# Nanobody design against a Paragonimus dynein light chain

The target is a dynein light chain from the fluke Paragonimus, or possibly one domain of that protein. The site combines a helical surface with the adjoining N-terminal strand, and the binder is a 126-residue nanobody.

Target sequence: MVTVDIRHTEMEDEMKTAAVDAATHASENFTTEKEMAAYIKSQFDKKFKPVWHCVAGRDFGSYVTHHGGHIIYFYIDDRAFLLFKTG

Starting nanobody: QVQLQESGGGLVQAGGSLRLSCAASGNIDSIIAMGWYRQAPGKERELVASIFRFGSTNYADSVKGRFTISRDNAKNTVYLQMNSLKPEDTAVYYCAAIGPNIKRFNLGNPEDYAYWGQGTQVTVSS

A model of the two together, with the target as the first chain:
């Protein structure tokens, strides 16, 4: 079964839950991390207004500037997702 | 606090169908996922199906294609449609929810679920 590990977030519960949901769906339905990231970004742009950015992968470091309260870094199993908003 | 109340259990013949309901009340906005567990006599609780708040679903292999989990957000209710029931599906079925502020969880680990219903018996006769 799926393991979720939220490493860092400033999000409130609704947005956090939406991020985990989108990434779980993406992990089940796409085979490349690029497709997964594109799906998650698209869902967030639609649901929470643009502009969102998503990185999906296994071994990356990151340092980004984001709109306050609009960042999450988490794992679905062994795959990491970084999702954040600018603008 | 979240309260969970199951309904819909009963006795059914093999090949039949049942629909379980789990109504959630209280601070439901913090629920990340809800699911159904089952426990047969002498066995450990096992995940049957789970649904995230916004619709993504997960199933145990033993029930894929036979059971369907769904959610009515207006009623804060999760359903488990159980088709093609087998005697080995006989168990107490528990509704469970992953609560607020949890940072790490596995859908198949019952210890990660903060809220549980009292359970509803499903008995499938041969």
């Amino acid at each position: 079964m799926v393991t979720v590990d939220i490493r860092h977030t400033e999000m409130e519960d609704e947005m956090k839950t939406a991020a985990v949901d989108a990434a779980t769906h993406a992990s089940e339905n796409f085979t490349t991390e690029k497709e997964m990231a594109a799906y998650i970004k698209s869902q967030f742009d639609k649901k929470f207004k643009p502009v969102w950015h998503c990185v999906a992968g296994r071994d990356f470091g990151s340092y980004v500037t984001h709109h306050g309260g609009h960042i999450i870094y988490f794992y679905i199993d062994d795959r990491a997702f970084l999702l954040f908003k600018t603008g | 606090q979240v309260q969970l109340q199951e309904s819909g259990g009963g006795l059914v013949q093999a090949g039949g169908s049942l629909r379980l309901s789990c109504a959630a009340s209280g601070n439901i906005d913090s629920i990340i996922a809800m699911g159904w567990y089952r426990q047969a006599p002498g066995k450990e609780r096992e995940l049957v199906a789970s649904i995230f708040r916004f619709g993504s679903t997960n199933y145990a292999d033993s029930v894929k294609g036979r059971f369907t989990i769904s959610r009515d957000n207006a009623k804060n209710t999760v359903y488990l449609q159980m088709n093609s029931l087998k005697p080995e599906d006989t168990a107490v079925y528990y509704c469970a929810a992953i609560g607020p502020n949890i940072k790490r969880f596995n859908l198949g680990n019952p210890e990660d679920y903060a809220y549980w219903g009292q359970g509803t018996q499903v008995t499938v006769s041969s």

Residues are numbered sequentially along each chain, without an antibody numbering scheme. All structures and outcomes are computed rather than measured, with each change judged by how a structure predictor scores the interface.

In the starting model, the nanobody's CDR2 lies on the target's helix, where several of its residues hydrogen-bond to Asp21. CDR3 runs along the N-terminal strand, making backbone hydrogen bonds with the target's Val2, Val4 and Ile6. Each trial is compared with the parent, meaning the best design at that point.

## The helix face and the N-terminal strand

Trial 1, F54R in CDR2, leaves predicted affinity about level. The binder's Phe54 packs against the target's Thr17, Ala18, Asp21 and Lys47. Arginine instead forms a salt bridge with Asp21, lies against His25 and hydrogen-bonds to Tyr39 and Gln43. These polar gains may merely offset the lost aromatic packing, and the parent stays.

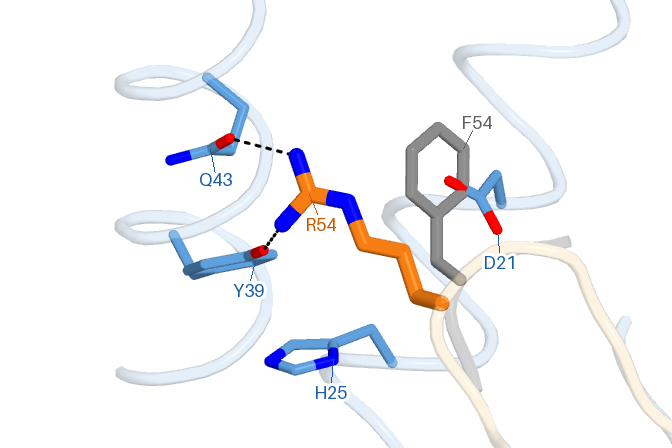
F54R with the old binder laid onto the new pose, showing the old side chain in gray, the new in orange, and the target's Asp21, His25, Tyr39 and Gln43 in blue. The close-ups each come from a single predicted structure, whose polar contacts are dashed; only those that persist from model to model count as bonds in the text.

Trial 2 makes I102W in CDR3 and is computed to be roughly neutral. Isoleucine only grazes the target's Ile6, whereas tryptophan reaches Ile6, Lys16 and Val20. The added contact brings no clear benefit, so the substitution is not kept.

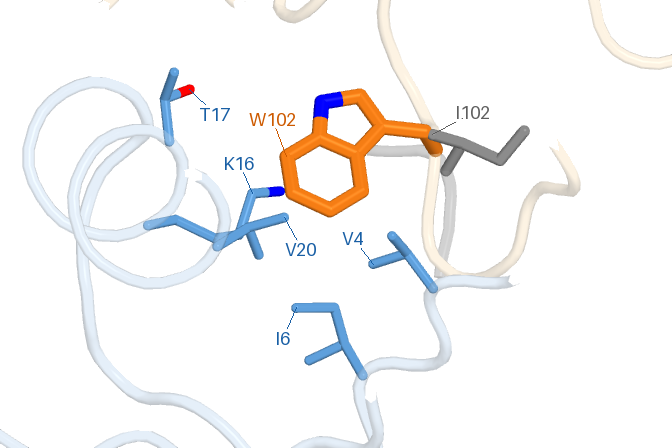
I102W beside the target's Val4, Ile6, Lys16, Thr17 and Val20.

Trial 3 combines I31V, F54W and N106R and is inferior by the score. Position 31 in CDR1 remains marginal, and the binder's Trp54 keeps most of the phenylalanine's contacts, losing Thr17 on the target. In CDR3, arginine gives up the hydrogen bonds that Asn106 makes to the target's Met1 backbone and Thr3. That is a plausible cause, though it is not tested separately.

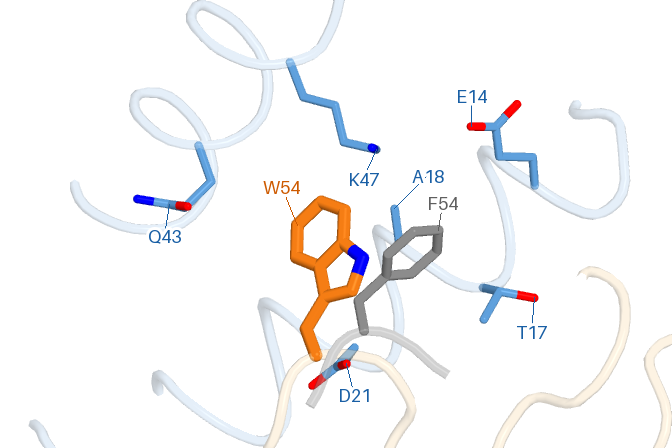
F54W with the target's Thr17, Ala18, Asp21 and Lys47.

In trial 4, F52G, L107G and G108L together are predicted to diminish binding sharply, and the model cannot place the binder reliably. The substitutions strip away the CDR2 ring that covers the target's Val20, Asp21 and Thr24. They also put a flexible glycine where CDR3 pairs with Val2 and add bulk near Met1. Any of these could contribute.

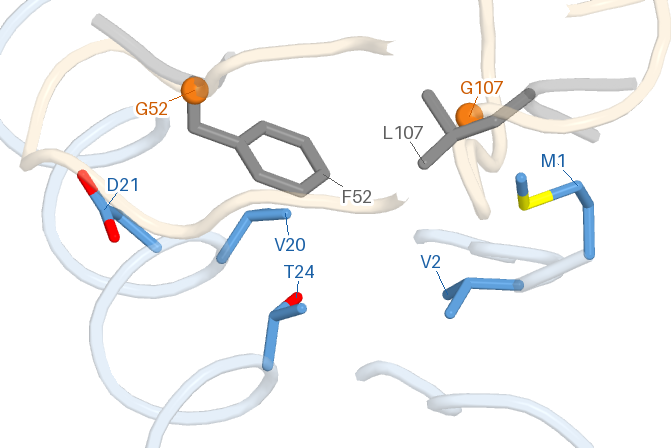
F52G and L107G laid onto the parent's pose, near the target's Met1, Val2, Val20, Asp21 and Thr24.

Predicted affinity falls in trial 5, with G108E alone. Glutamate packs against the target's Met1, which glycine only brushes, but Met1 loses its contact with the binder's framework residue Leu47 and its hydrogen bond with Asn106. A side chain here appears to disturb how the target's N-terminus is held.

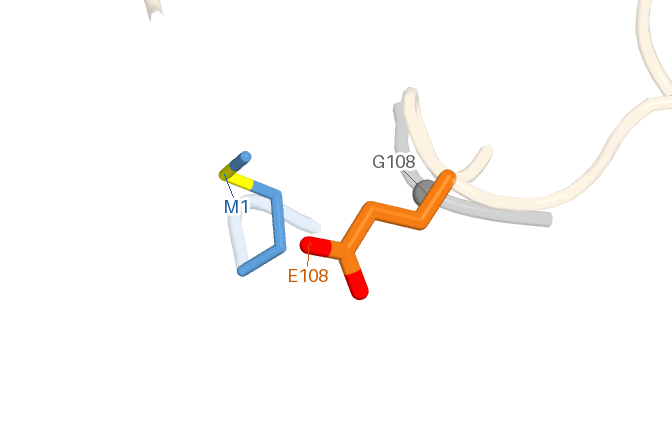
G108E next to the target's Met1.

Trial 6, with F52D, R104Y and G108Y, is computed to be strongly unfavorable and gives no dependable pose. Aspartate replaces the binder's Phe52 near the target's acidic Asp21, tyrosine removes the salt bridge from the binder's Arg104 to Asp5, and position 108 gains a large ring. Their separate costs are unknown.

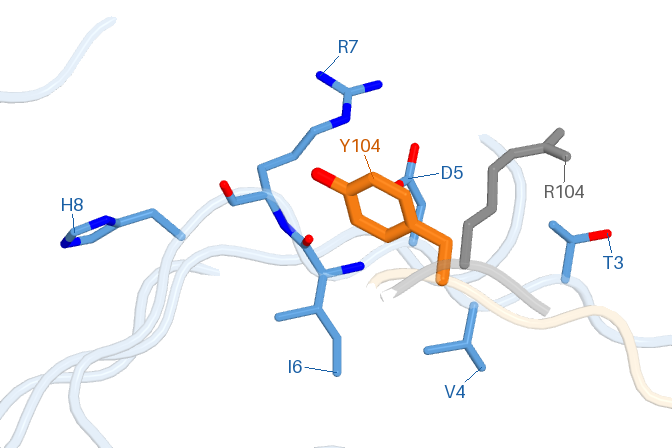
R104Y laid onto the parent's pose, along the target's strand from Thr3 to His8.

## CDR2 around Asp21 and its neighboring contacts

With R53H, trial 7 scores much like the parent, which is retained. Both arginine and histidine rest against the target's Thr17, suggesting that this CDR2 position does not need a full positive charge.

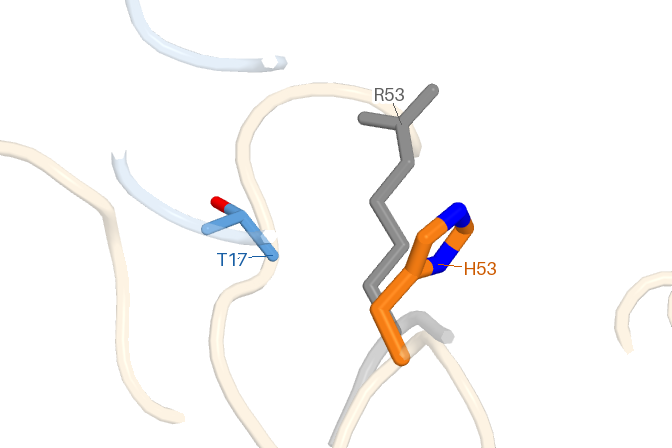
R53H beside the target's Thr17.

Trial 8, G55V, is predicted to boost binding. Valine preserves the glycine's backbone hydrogen bond to the target's Asp21 and adds packing against His25. A compact nonpolar side chain seems to fill unused space without disrupting the loop. This design becomes the parent.

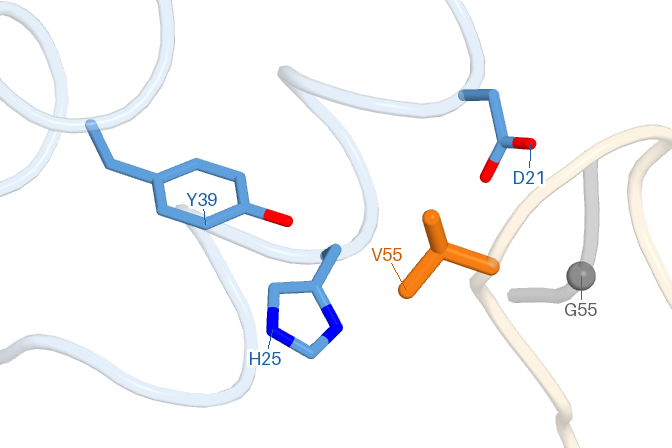
G55V with the target's Asp21, His25 and Tyr39.

Trial 9 brings F54Y, S56A and P100K, and predicted affinity rises. The binder's Tyr54 stays on the target's Ala18 and Asp21 but leaves Thr17. Alanine at 56 gives up several of serine's hydrogen bonds, keeping the one from its backbone to Asp21, and packs against Asp21, Thr24 and His25. In CDR3, Lys100 retains proline's contacts with the target's Asp13 and Lys16 and adds a salt bridge to Asp13. Closer packing and charge pairing may both help, and all three substitutions are carried forward.

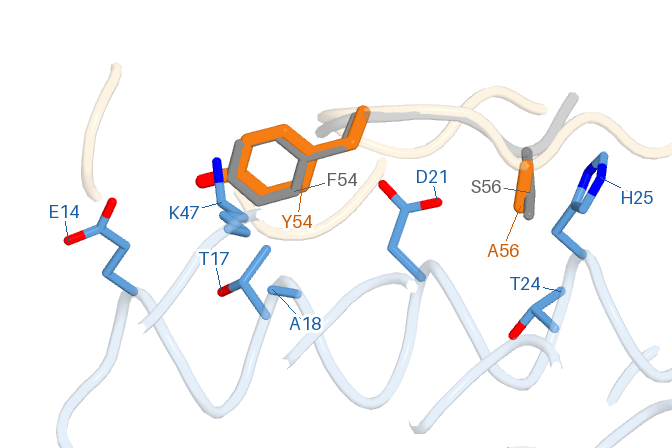
F54Y and S56A along the target's Thr17, Ala18, Asp21, Thr24 and His25.

The I32V, F52Y and F105Q combination of trial 10 is far inferior by the score, with no trustworthy complex. In the parent, Ile32 of CDR1 packs on the target's Thr17 and Val20, Phe52 covers the helix, and Phe105 of CDR3 lies on Val4. Shortening the first and making the others more polar may weaken several nonpolar contacts at once.

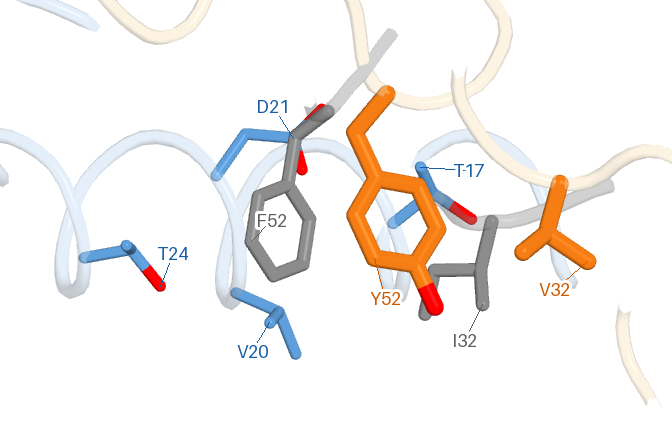
F52Y and I32V near the target's Thr17, Val20, Asp21 and Thr24.

Trial 11 introduces F52K, K103A and L107G, and predicted affinity falls steeply. The pose is too uncertain to read. Lysine replaces the ring over the target's Val20, and glycine removes the leucine's packing on Val2. Alanine could in principle keep position 103's backbone bond to the target's Ile6, but its effect cannot be separated.

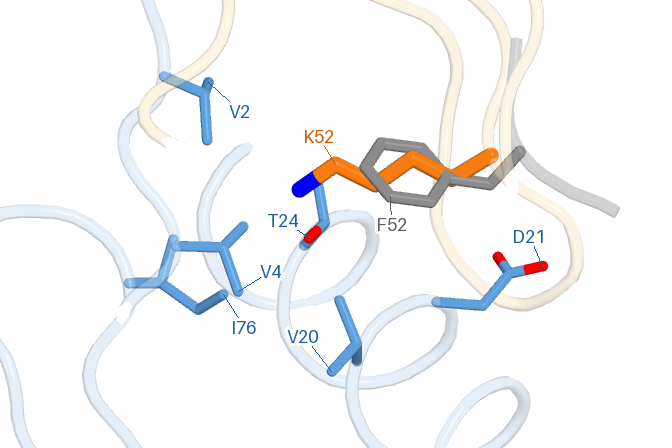
F52K laid onto the parent's pose, with the target's Val20, Asp21 and Thr24 among the residues drawn.

Trial 12, R53T, makes no appreciable difference to the score and is not adopted. In this parent, position 53 hydrogen-bonds to the target's Asp21 through its backbone, which threonine does equally well.

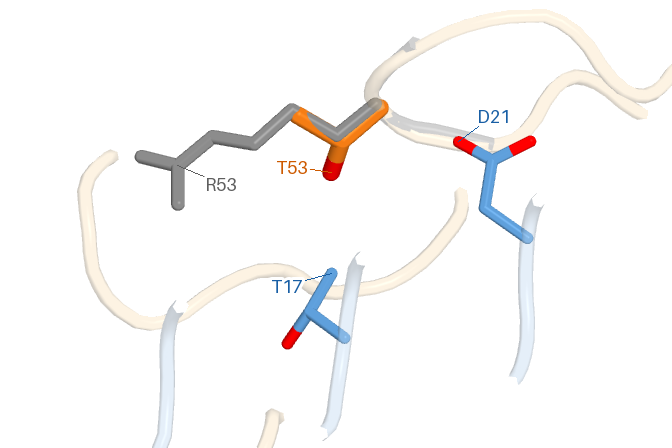
R53T with the target's Thr17 and Asp21.

## The Ile6 strand pairing and the flanks of the helix

Trial 13 joins R53D, V55H and K103M and is computed to be highly unfavorable. The binder's Asp53 and His55 both lose their backbone hydrogen bonds to the target's Asp21, and position 55 no longer packs on His25. Methionine at 103 keeps the backbone bond to the target's Ile6 and adds packing, while the binder's Arg104 comes close to the like-charged Arg7 of the target. An acid near Asp21 or a bulky ring at 55 may unseat CDR2.

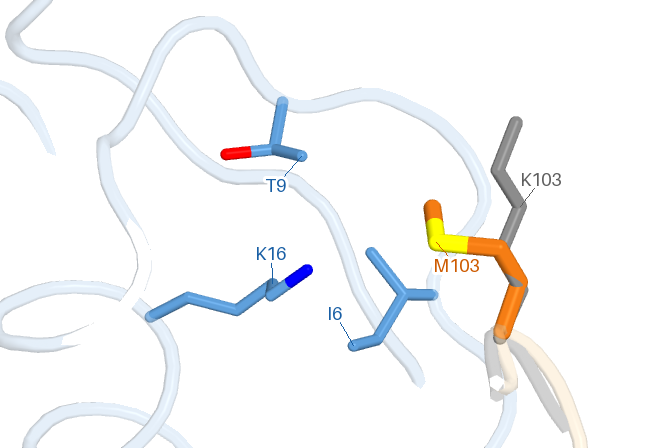
K103M with the target's Ile6, Thr9 and Lys16.

On its own, K103I in trial 14 is predicted to diminish binding. The backbone bond to the target's Ile6 persists, and the binder's Asn58 even gains a hydrogen bond to Glu28. The contacts do not explain the decline.

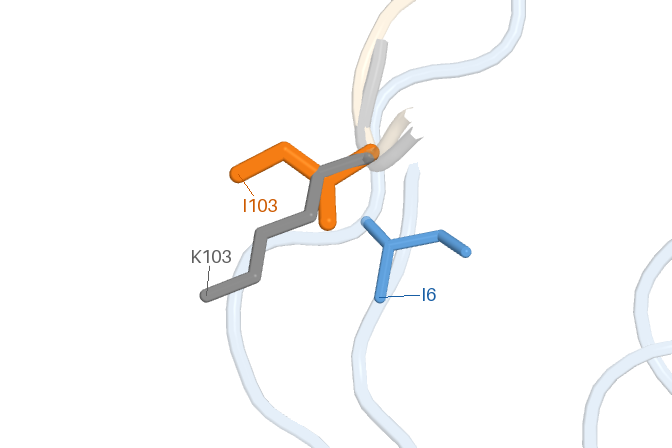
K103I beside the target's Ile6.

Trial 15, comprising I32V, Y59R and G108F, is markedly inferior by the score and yields no reliable placement. Valine shortens a side chain that packs on the target's Thr17 and Val20. The other substitutions put charge and bulk at positions that only skim Met1. Crowding at 108 would agree with trial 5, but remains an inference.

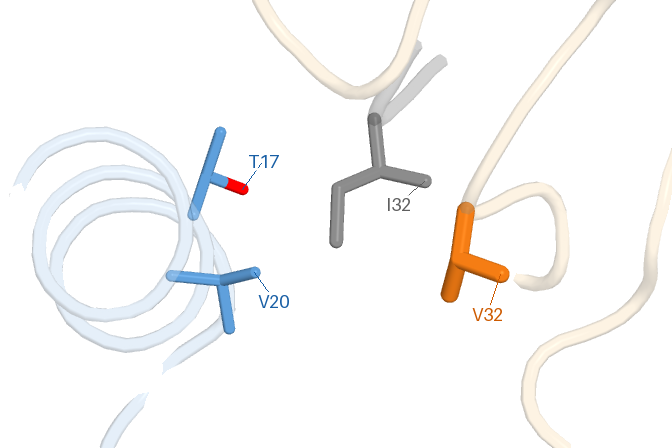
I32V near the target's Thr17 and Val20.

Trial 16 applies I32M, N58L and K103D and is computed to be favorable. The binder's Met32 maintains packing on the target's Thr17 and Val20. In CDR2, Leu58 settles against Val2, Thr24 and Glu28, which asparagine hardly reaches, and so spans the target's N-terminus and helix. The binder's Asp103 keeps its backbone bond to Ile6 and also packs against it. The leucine's new contacts are a likely contributor, though no substitution is isolated. All three enter the parent.

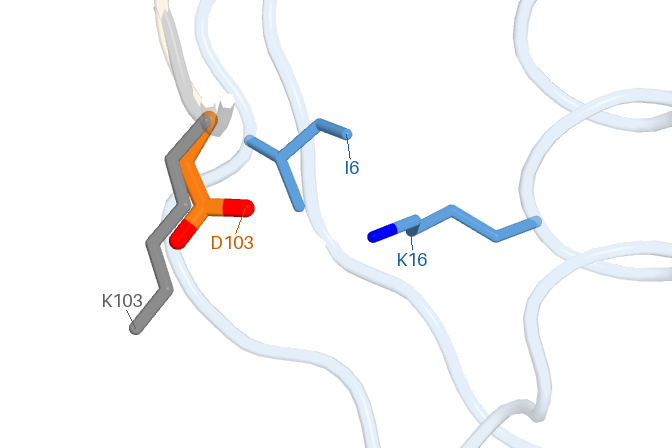
K103D with the target's Ile6 and Lys16.

In trial 17, F52L, Y54F and K100P lower predicted affinity. Leucine touches the same target residues as Phe52, but with a smaller, nonaromatic surface. The two reversions lose contacts present in this parent, from position 54 to the target's Lys47 and from position 100 to Thr17. The binder's Arg53 and Ala56 also lose contacts with Asp21. The cost may be shared, and the parent stands.

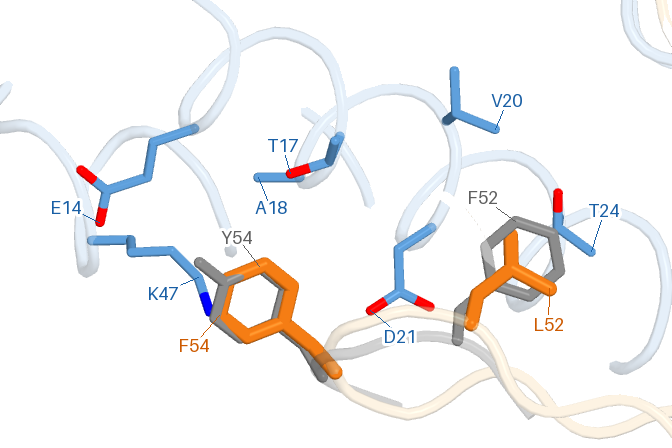
Y54F and F52L with the target's Thr17, Ala18, Val20, Asp21, Thr24 and Lys47.

## The interface as a whole

The best design is that of trial 16, carrying I32M, F54Y, G55V, S56A, N58L, P100K and K103D. It is far superior to the start by the score, and its interface is predicted with confidence.

Its sequence: QVQLQESGGGLVQAGGSLRLSCAASGNIDSIMAMGWYRQAPGKERELVASIFRYVATLYADSVKGRFTISRDNAKNTVYLQMNSLKPEDTAVYYCAAIGKNIDRFNLGNPEDYAYWGQGTQVTVSS

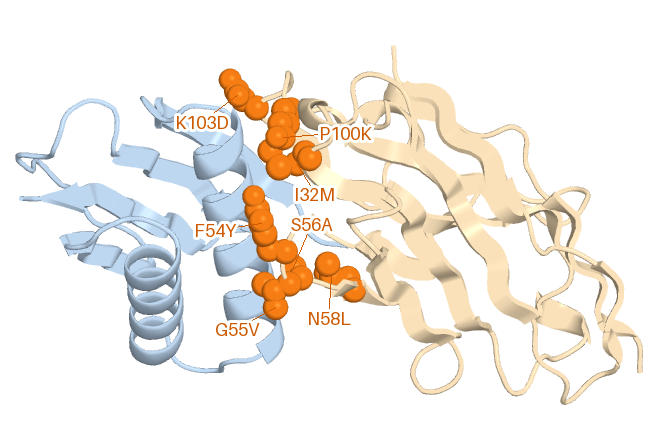
The final complex, with the target pale blue, the binder pale orange and the side chains that differ from the start as orange spheres.

On the helix, the predictions favor a CDR2 whose backbone hydrogen-bonds to the target's Asp21 from positions 53 to 56, surrounded by nonpolar packing. Valine at 55, against His25, is the only substitution favorable in isolation. Phenylalanine at 52 is worth keeping, since every design lacking it scores lower, although each has other changes too. Position 53 accepts arginine, histidine or threonine, and 54 accepts arginine in place of a ring. Methionine at 32, tyrosine at 54, alanine at 56, leucine at 58 and lysine at 100 are supported only in combination.

Along the strand, the predictions favor preserving CDR3's backbone pairing with the target's Val2, Val4 and Ile6. The best design supports it with Asp103 against Ile6, Arg104 paired with Asp5, Phe105 and Leu107 for nonpolar packing, and Asn106 bonded to Met1 and Thr3. Glycine remains the preferred residue at 108. The predictions argue against glutamate there and isoleucine at 103 and, less directly, against bulky residues at 108, valine at 32, glycine at 107, and acids or a ring at 55 close to the target's Asp21.